# Mutating an antibody Fv against a nuclear transport factor 2 family protein

The target is a nuclear transport factor 2 family protein from a Deltaproteobacteria bacterium.

Target sequence: MSAHEELKRATDQILAAASKGDFGPLVTALDDEVEVFSEDVPYRFDGRESYLAFLQIAAAGAESTTISFHQSSCRAISETTGVINSYHRLAATPKGGGMPRVQCGRTTLVLAKRGSQWKIVSAHFSPLPKE

Starting Fv, numbered sequentially along each chain: VH: DVQLQESGPSLVKPSQTLSLTCSVTGDSRTQSLWSWIRKFPGNRLEYMGYVIMRDLIAYNPSLKSRISITRDTSKNQYYLDLNSVTTEDTATYYCANTRRSYWGQGTLVTVSA VL: DIVLTQSPATLSVTPGNSVSLSCRASQSVGDFLHWYQQKSHESPRLLIKFADEQASGIPSRFSGSGSGTDFTLSINSVETEDFGMYFCQQVFTENRTFGGGTKLEIK

Predicted complex (target, then binder):
């Protein structure tokens, strides 16, 4: 199986689970030393543990959260390095009900192959620019 | 090279507020978990809570009604306030970034009349 | 709330022998489990991060294994400086609970 096919399979599982509100595969795929820029905070997160903690805090205010990915591109730029670019739609339903809040943006994931596993080593989430 | 140091009173009376400061020196430019952890007599560790940045905070549910953790990034310090203490709050208190294995030396706080 | 059960509570060992310490989680934590050593009058010291990765500066005689609910810390050829308390901690949930500890003592 080519590096592109492996990378696409690994990332498709992560993205499909997230679209159903299951972020377990994403968290498992994060490298221990991952760096993450999130669109809601000004500074990068240092490590998988810190980003998981942020996700847990963000989720505590919502009854449900899903993130869908659109027009995803998957590029294996070497046998062990790959990049995913997508547009995302984050939908969060507040606790107590009400209309879901929707934020659209752009996602870049950089992955490195560690042994037989593709790990996310860098992630960037940014809002759509204004015209 | 990062170092953490706890400071505050070693003796607090029941019903008062226990207030501790963690001073961080060295490189702390990233968004990491800054935790408070305590060790009871009998070698039990209890996670108390953490702060990321200024305002992303989580608490141990058993303490949530009386705990506050805050951070002052300009002073590179973060703080623990524990209200309405009892003798059961007697413990050694640590501030820590556990993933990086940065721990303060710990400060024993005794709660007694 | 995830409960971590460490066994045995106390483990007596002659230096030079190898031991294994168990940590069992009440529900899956993936690989989000750390191991710490705490000697008398010292702060805890991270030994193993994320179930099986040695922390920086930790001797190779310490190793970790497991995932999900069952985790093991192994110490090959225990040295006299290894006596003290050993704790597991899950870092999967906001309340990052510790196990009750295993005391490693001589003989």
């Amino acid at each position: 199986m080519s590096a592109h096919e492996e990378l696409k399979r690994a990332t498709d599982q992560i993205l499909a689970a997230a679209s159903k509100g299951d972020f377990g595969p994403l968290v498992t795929a994060l490298d221990d030393e991952v760096e993450v820029f999130s669109e809601d905070v000004p500074y990068r997160f240092d490590g998988r543990e810190s980003y998981l903690a942020f996700l847990q805090i963000a989720a505590a205010g919502a009854e449900s959260t899903t993130i869908s990915f659109h027009q995803s591109s998957c590029r294996a730029i070497s046998e062990t390095t790959g990049v995913i670019n997508s547009y995302h739609r984050l939908a969060a339903t507040p606790k107590g009900g009400g209309m879901p809040r929707v934020q659209c943006g752009r996602t870049t994931l950089v992955l490195a192959k560690r042994g037989s596993q593709w790990k996310i080593v860098s992630a960037h989430f940014s809002p759509l620019p204004k015209e | 090279d990062v170092q953490l140091q706890e400071s505050g009173p070693s003796l607090v009376k029941p019903s008062q507020t226990l207030s501790l400061t963690c001073s961080v020196t060295g490189d702390s430019r990233t968004q990491s978990l800054w935790s408070w952890i305590r060790k009871f007599p009998g070698n039990r560790l209890e996670y108390m809570g953490y702060v990321i940045m200024r305002d992303l905070i989580a608490y141990n549910p058993s303490l949530k009604s009386r705990i506050s953790i805050t951070r002052d990034t300009s002073k590179n310090q973060y703080y623990l306030d524990l209200n309405s203490v009892t003798t059961e709050d007697t413990a050694t208190y640590y501030c820590a970034n556990t993933r990086r294995s940065y721990w303060g030396q710990g400060t024993l706080v005794t709660v007694s009349a | 709330d995830i409960v971590l059960t460490q066994s045995p509570a106390t483990l007596s060992v002659t230096p030079g022998n190898s031991v294994s310490l168990s940590c069992r989680a009440s529900q899956s934590v993936g690989d989000f489990l750390h191991w710490y050593q705490q000697k008398s009058h010292e702060s805890p010291r991270l030994l193993i991060k994320f179930a099986d990765e040695q922390a920086s500066g930790i001797p190779s005689r310490f190793s970790g294994s497991g995932s999900g609910t069952d985790f093991t810390l192994s110490i090959n050829s225990v040295e006299t400086e290894d006596f003290g308390m050993y704790f597991c901690q899950q870092v999967f949930t906001e309340n990052r609970t510790f196990g009750g500890g295993t005391k490693l003592e001589i003989k």

All structures and effects on binding described here were predicted by a model, not measured.

## Light-chain V91R

Light-chain V91R, in CDR-L3, was predicted to weaken binding sharply. Val91 had packed against target Glu49, and with arginine there the model could not place the antibody reliably. A positive charge might seem a natural partner for glutamate, but light-chain His34 and Arg96 already engaged Glu49, so another long, basic side chain probably crowded the site. The starting Fv remained the working design.

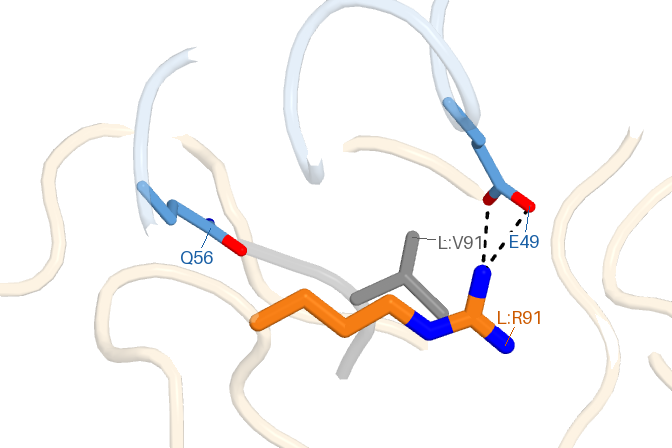
Light-chain V91R beside target Glu49 and Gln56, with the old side chain in gray, the new one in orange and target residues in blue. These views use one predicted model apiece and draw its polar contacts as dashes; the discussion ignores those that don't recur across predictions.

## Heavy-chain L33N + light-chain R96N

Heavy-chain L33N + light-chain R96N gave a much poorer predicted binder and was dropped. Leu33, in CDR-H1, had rested on target Glu49, Ser50 and Ala53, while Arg96, in CDR-L3, had formed a salt bridge with Glu49. Asparagine offers neither leucine's nonpolar surface nor arginine's charge and reach. The mutant had no dependable binding orientation, and either loss could have been responsible.

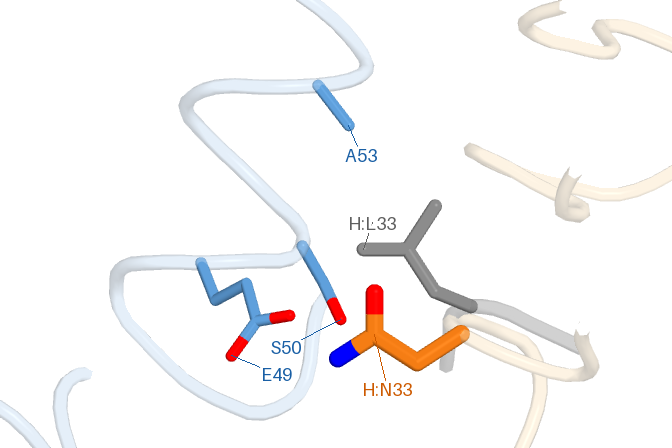
Heavy-chain L33N, overlaid on the earlier design's pose, near target Glu49, Ser50 and Ala53.

## Light-chain F32N + F92L

With light-chain F32N + F92L, the antibody was less likely to bind, by the model, and the pair was discarded. Phe32, in CDR-L1, had covered target Val27, Arg48 and Leu52, whereas Phe92, in CDR-L3, had hydrogen-bonded to target Gln56 through its backbone. A small polar residue plausibly suits the Val27 and Leu52 patch poorly, but the mutant's placement was uncertain and the two effects could not be separated.

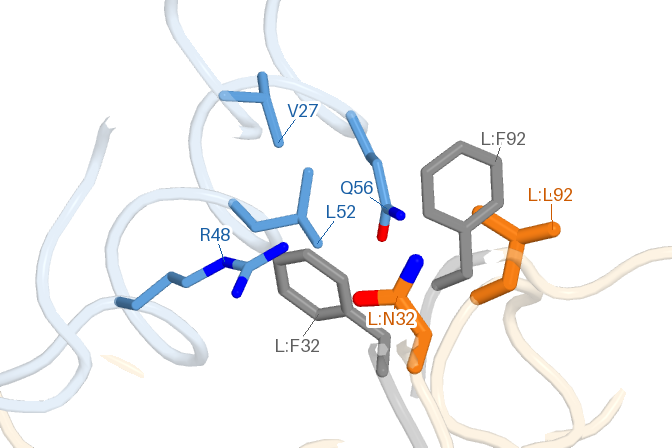
Light-chain F32N + F92L with target Val27, Arg48, Leu52 and Gln56.

## Light-chain F92E

Light-chain F92E left predicted binding essentially unchanged and was not kept. Glu92 made the same backbone hydrogen bond to target Gln56 as phenylalanine had. Since that bond does not need a particular side chain, the aromatic ring appeared dispensable.

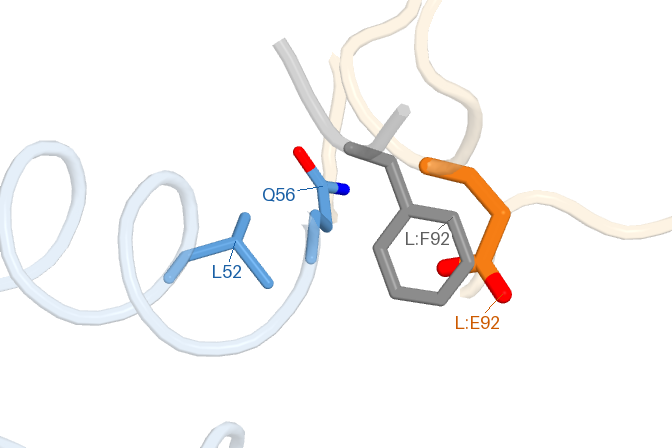
Light-chain F92E near target Leu52 and Gln56.

## Heavy-chain Q31I

Heavy-chain Q31I, in CDR-H1, was predicted to weaken binding greatly and was set aside. Gln31 had lain along target Tyr43, Arg44 and Phe45, with a backbone-to-backbone hydrogen bond to Asp46. The mutant yielded no trustworthy complex. Isoleucine is nonpolar and branches next to the backbone, which may have hindered a close approach to this target loop.

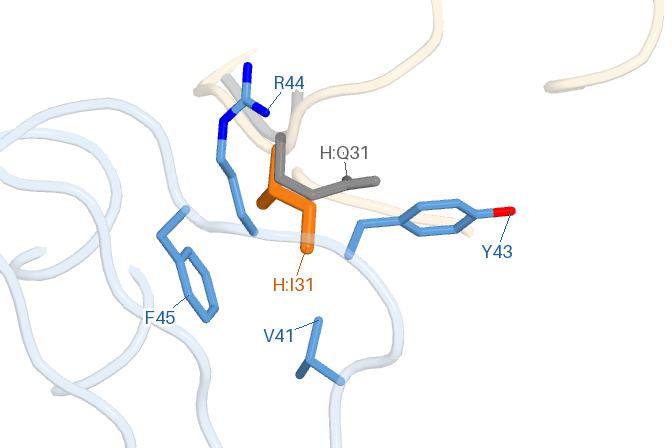
Heavy-chain Q31I beside target Val41, Tyr43, Arg44 and Phe45.

## Heavy-chain S32T

Heavy-chain S32T made no appreciable difference to predicted binding, so serine stayed. Both serine and threonine only grazed target Asp46 and Ser50 from this CDR-H1 position, suggesting that the added methyl group had little to act on.

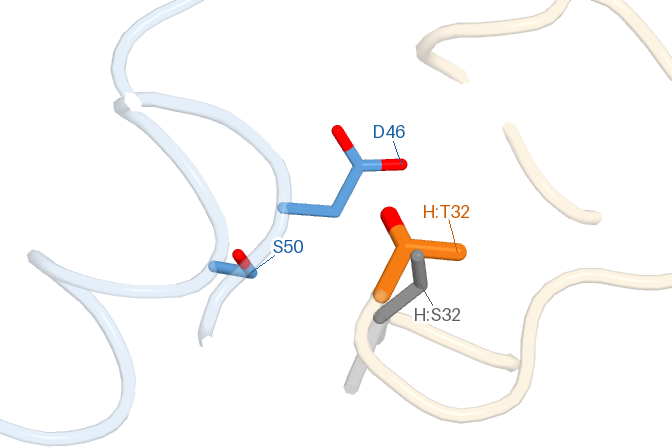
Heavy-chain S32T near target Asp46 and Ser50.

## Heavy-chain M53Q

Heavy-chain M53Q, in CDR-H2, produced a better predicted binder and became the working design. Met53 had packed against target Val41 and Phe45. Gln53 lay against Tyr43 and Phe45 and added a hydrogen bond to the Tyr43 backbone, while neighboring heavy-chain Arg54 also gained a hydrogen bond to Tyr43. Glutamine has a similar reach to methionine but ends in an amide, which probably let it satisfy an exposed backbone group while still packing.

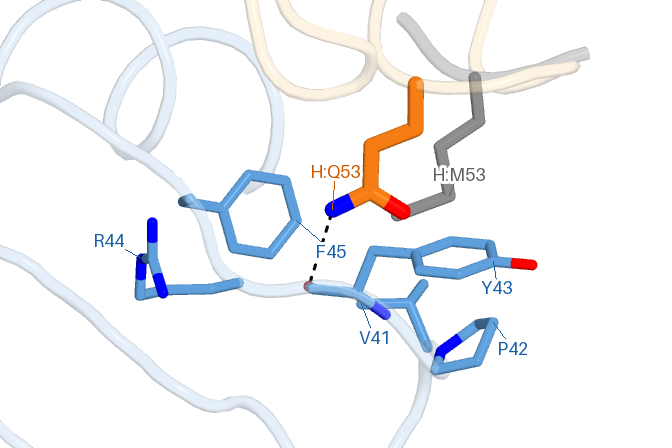
Heavy-chain M53Q against the target loop from Val41 to Phe45.

## Heavy-chain Q53L

Heavy-chain Q53L made the new working design far less likely to bind, by the model, and Gln53 was retained. Leucine packed against target Val41, Tyr43 and Phe45, but the hydrogen bonds from heavy-chain residues 53 and 54 to Tyr43 disappeared. Methionine had also lacked the amide, so leucine's shorter, branched shape may have added to the cost.

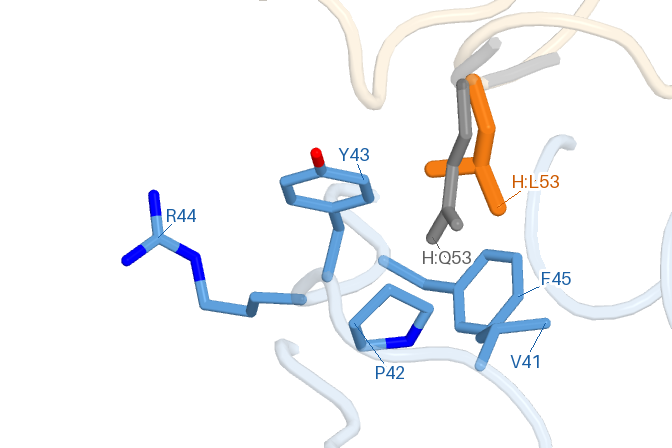
Heavy-chain Q53L against target residues Val41 through Phe45.

## Heavy-chain Q31I with Gln53 in place

On the Gln53 background, heavy-chain Q31I again gave a far poorer predicted binder and was rejected. Gln31 now packed only against target Arg44, yet replacing it still left the model unsure where the antibody sat. The repeat suggested that isoleucine itself fitted poorly here.

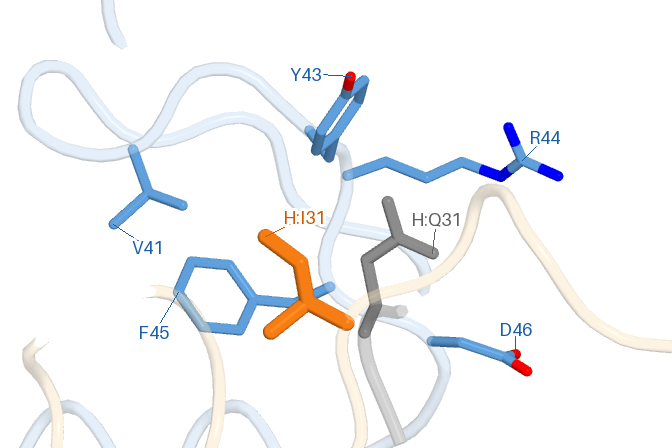
Heavy-chain Q31I with target Val41, Tyr43, Arg44, Phe45 and Asp46.

## Heavy-chain I57T

Heavy-chain I57T, in CDR-H2, was predicted to strengthen binding and was carried forward. Old and new side chains alike only brushed target Ile57, so direct contacts did not explain the gain. Elsewhere, heavy-chain Gln31 recovered its backbone bond to target Asp46 and light-chain Glu94 met target Gln56, while heavy-chain Tyr50 lost its bond to the backbone of target Ala53. The interface may have resettled slightly.

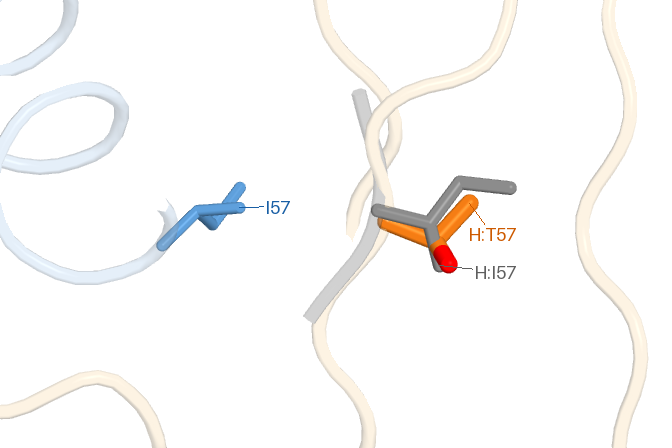
Heavy-chain I57T beside target Ile57.

## Heavy-chain T98N + light-chain V91L

The mutant with heavy-chain T98N + light-chain V91L was more likely to bind, by the model, and both mutations entered the working design. In CDR-H3, Thr98 had scarcely reached target Glu49, whereas Asn98 packed against it and formed a hydrogen bond. Leu91 preserved valine's packing on Glu49 and gained a backbone hydrogen bond to target Gln56.

Modest, uncharged extensions seemed to suit this site where arginine had not, although neither mutation could be credited alone. The gain came despite light-chain Asp31 and Phe32 losing contact with target Arg48, and Phe32 with Leu52.

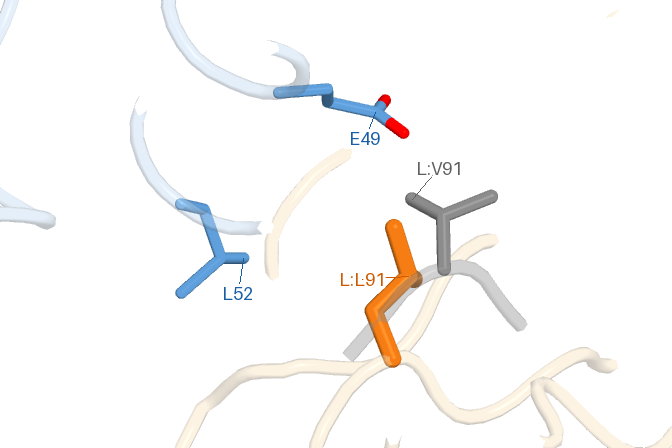
Light-chain V91L near target Glu49 and Leu52.

## Heavy-chain Q31N + light-chain A55V

Heavy-chain Q31N + light-chain A55V was about as good a predicted binder as the working design, which stood unchanged. Asn31 kept glutamine's backbone bonds to target Asp46, gave up packing on Tyr43 and added a hydrogen bond to the Arg44 backbone. Light-chain position 55, in CDR-L2, made no consistent target contact as either alanine or valine.

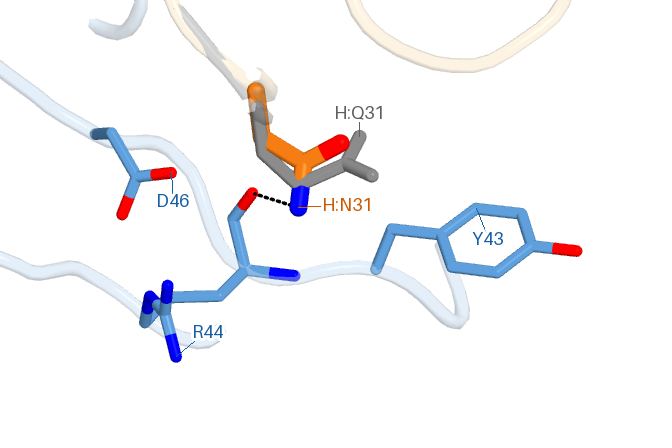
Heavy-chain Q31N with target Tyr43, Arg44 and Asp46.

## Heavy-chain I52H + Q53L

Heavy-chain I52H + Q53L was predicted to weaken binding severely and was not adopted. Ile52, in CDR-H2, had nestled against target Ser50, Ala53, Phe54 and Ile57, and Gln53 had bonded to the Tyr43 backbone. No reliable arrangement emerged for the mutant. Histidine may fit that largely nonpolar surface badly, but Q53L had already been very costly alone, so histidine's own effect remained unknown.

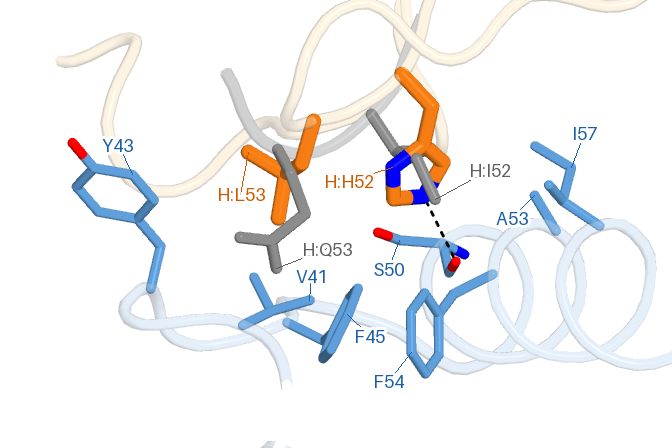
Heavy-chain I52H + Q53L with target Val41, Tyr43, Phe45, Ser50, Ala53, Phe54 and Ile57.

## Heavy-chain Q31N

Alone, heavy-chain Q31N neither strengthened nor weakened predicted binding noticeably, and Gln31 stayed. Asparagine again kept the backbone bonds to target Asp46 and traded Tyr43 packing for a bond to the Arg44 backbone. This position apparently accepted either amide, in contrast to isoleucine.

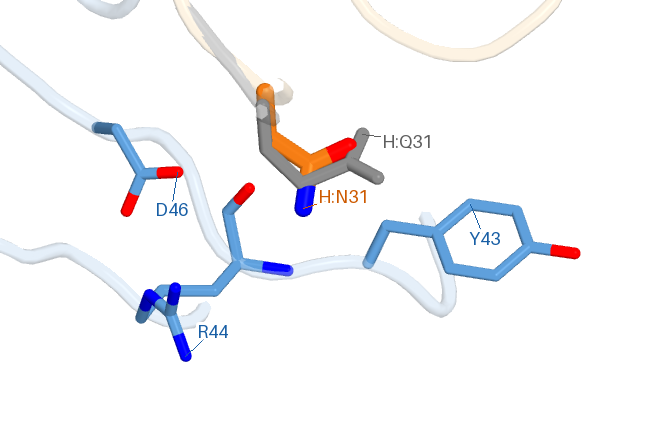
Heavy-chain Q31N beside target Tyr43, Arg44 and Asp46.

## Light-chain F32L + E53L

Light-chain F32L + E53L was predicted to strengthen binding and became the working design. Phe32 had by then packed only on target Val27, whereas Leu32 reached both Val27 and Leu52. In CDR-L2, Leu53 exchanged glutamate's salt bridges with target Arg48 and Lys119 for packing on target Asp32. Better coverage of the nonpolar patch, or removal of a negative charge near Asp32, could explain the gain, but neither mutation was tested separately.

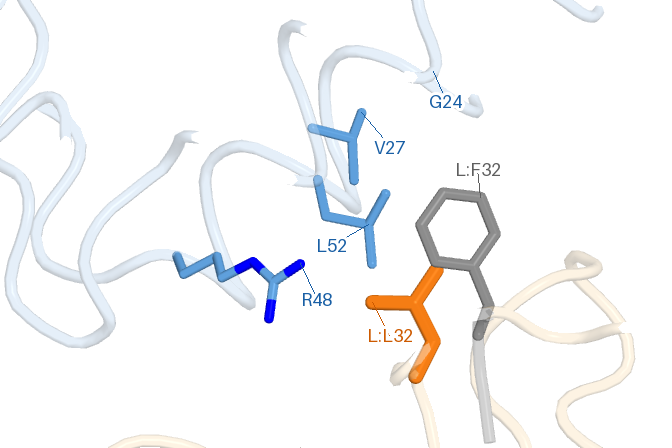
Light-chain F32L near target Gly24, Val27, Arg48 and Leu52.

## The resulting design and what the target favors

The best design carried heavy-chain M53Q + I57T + T98N and light-chain F32L + E53L + V91L. It was a much better predicted binder than the starting Fv, with a confidently modelled interface.

Final Fv: VH: DVQLQESGPSLVKPSQTLSLTCSVTGDSRTQSLWSWIRKFPGNRLEYMGYVIQRDLTAYNPSLKSRISITRDTSKNQYYLDLNSVTTEDTATYYCANNRRSYWGQGTLVTVSA VL: DIVLTQSPATLSVTPGNSVSLSCRASQSVGDLLHWYQQKSHESPRLLIKFADLQASGIPSRFSGSGSGTDFTLSINSVETEDFGMYFCQQLFTENRTFGGGTKLEIK

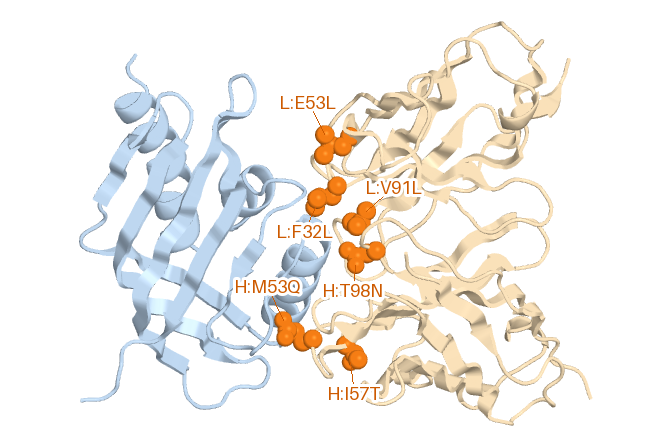
The final complex, with the target in pale blue, the binder in pale orange and side chains that differ from the start as orange spheres.

The predictions favor surrounding target Glu49 with polar partners and moderately sized packing groups: light-chain His34, Arg96, Phe50 and Leu91, with heavy-chain Asn98. Along the target loop from Val41 to Asp46, they favor amides that can both pack and hydrogen-bond, namely glutamine at heavy-chain 53 and glutamine or asparagine at heavy-chain 31.

Nonpolar target patches were modelled with hydrophobic cover: light-chain Leu32 on Val27 and Leu52, and heavy-chain Leu33, Tyr50, Ile52 and Leu56 across Phe45, Ala53, Phe54 and Ile57. Salt bridges joined heavy-chain Arg99 to target Asp46, light-chain Asp31 to target Arg48, and light-chain Lys49 to target Asp32, though these binder residues were never mutated. Threonine was preferred to isoleucine at heavy-chain 57, while heavy-chain 32 and light-chain 92 showed some latitude.

The predictions argue most clearly against arginine at light-chain 91, isoleucine at heavy-chain 31 and leucine at heavy-chain 53. More tentatively, because the evidence came from paired mutations, they discourage asparagine at heavy-chain 33 and at light-chain 32 and 96.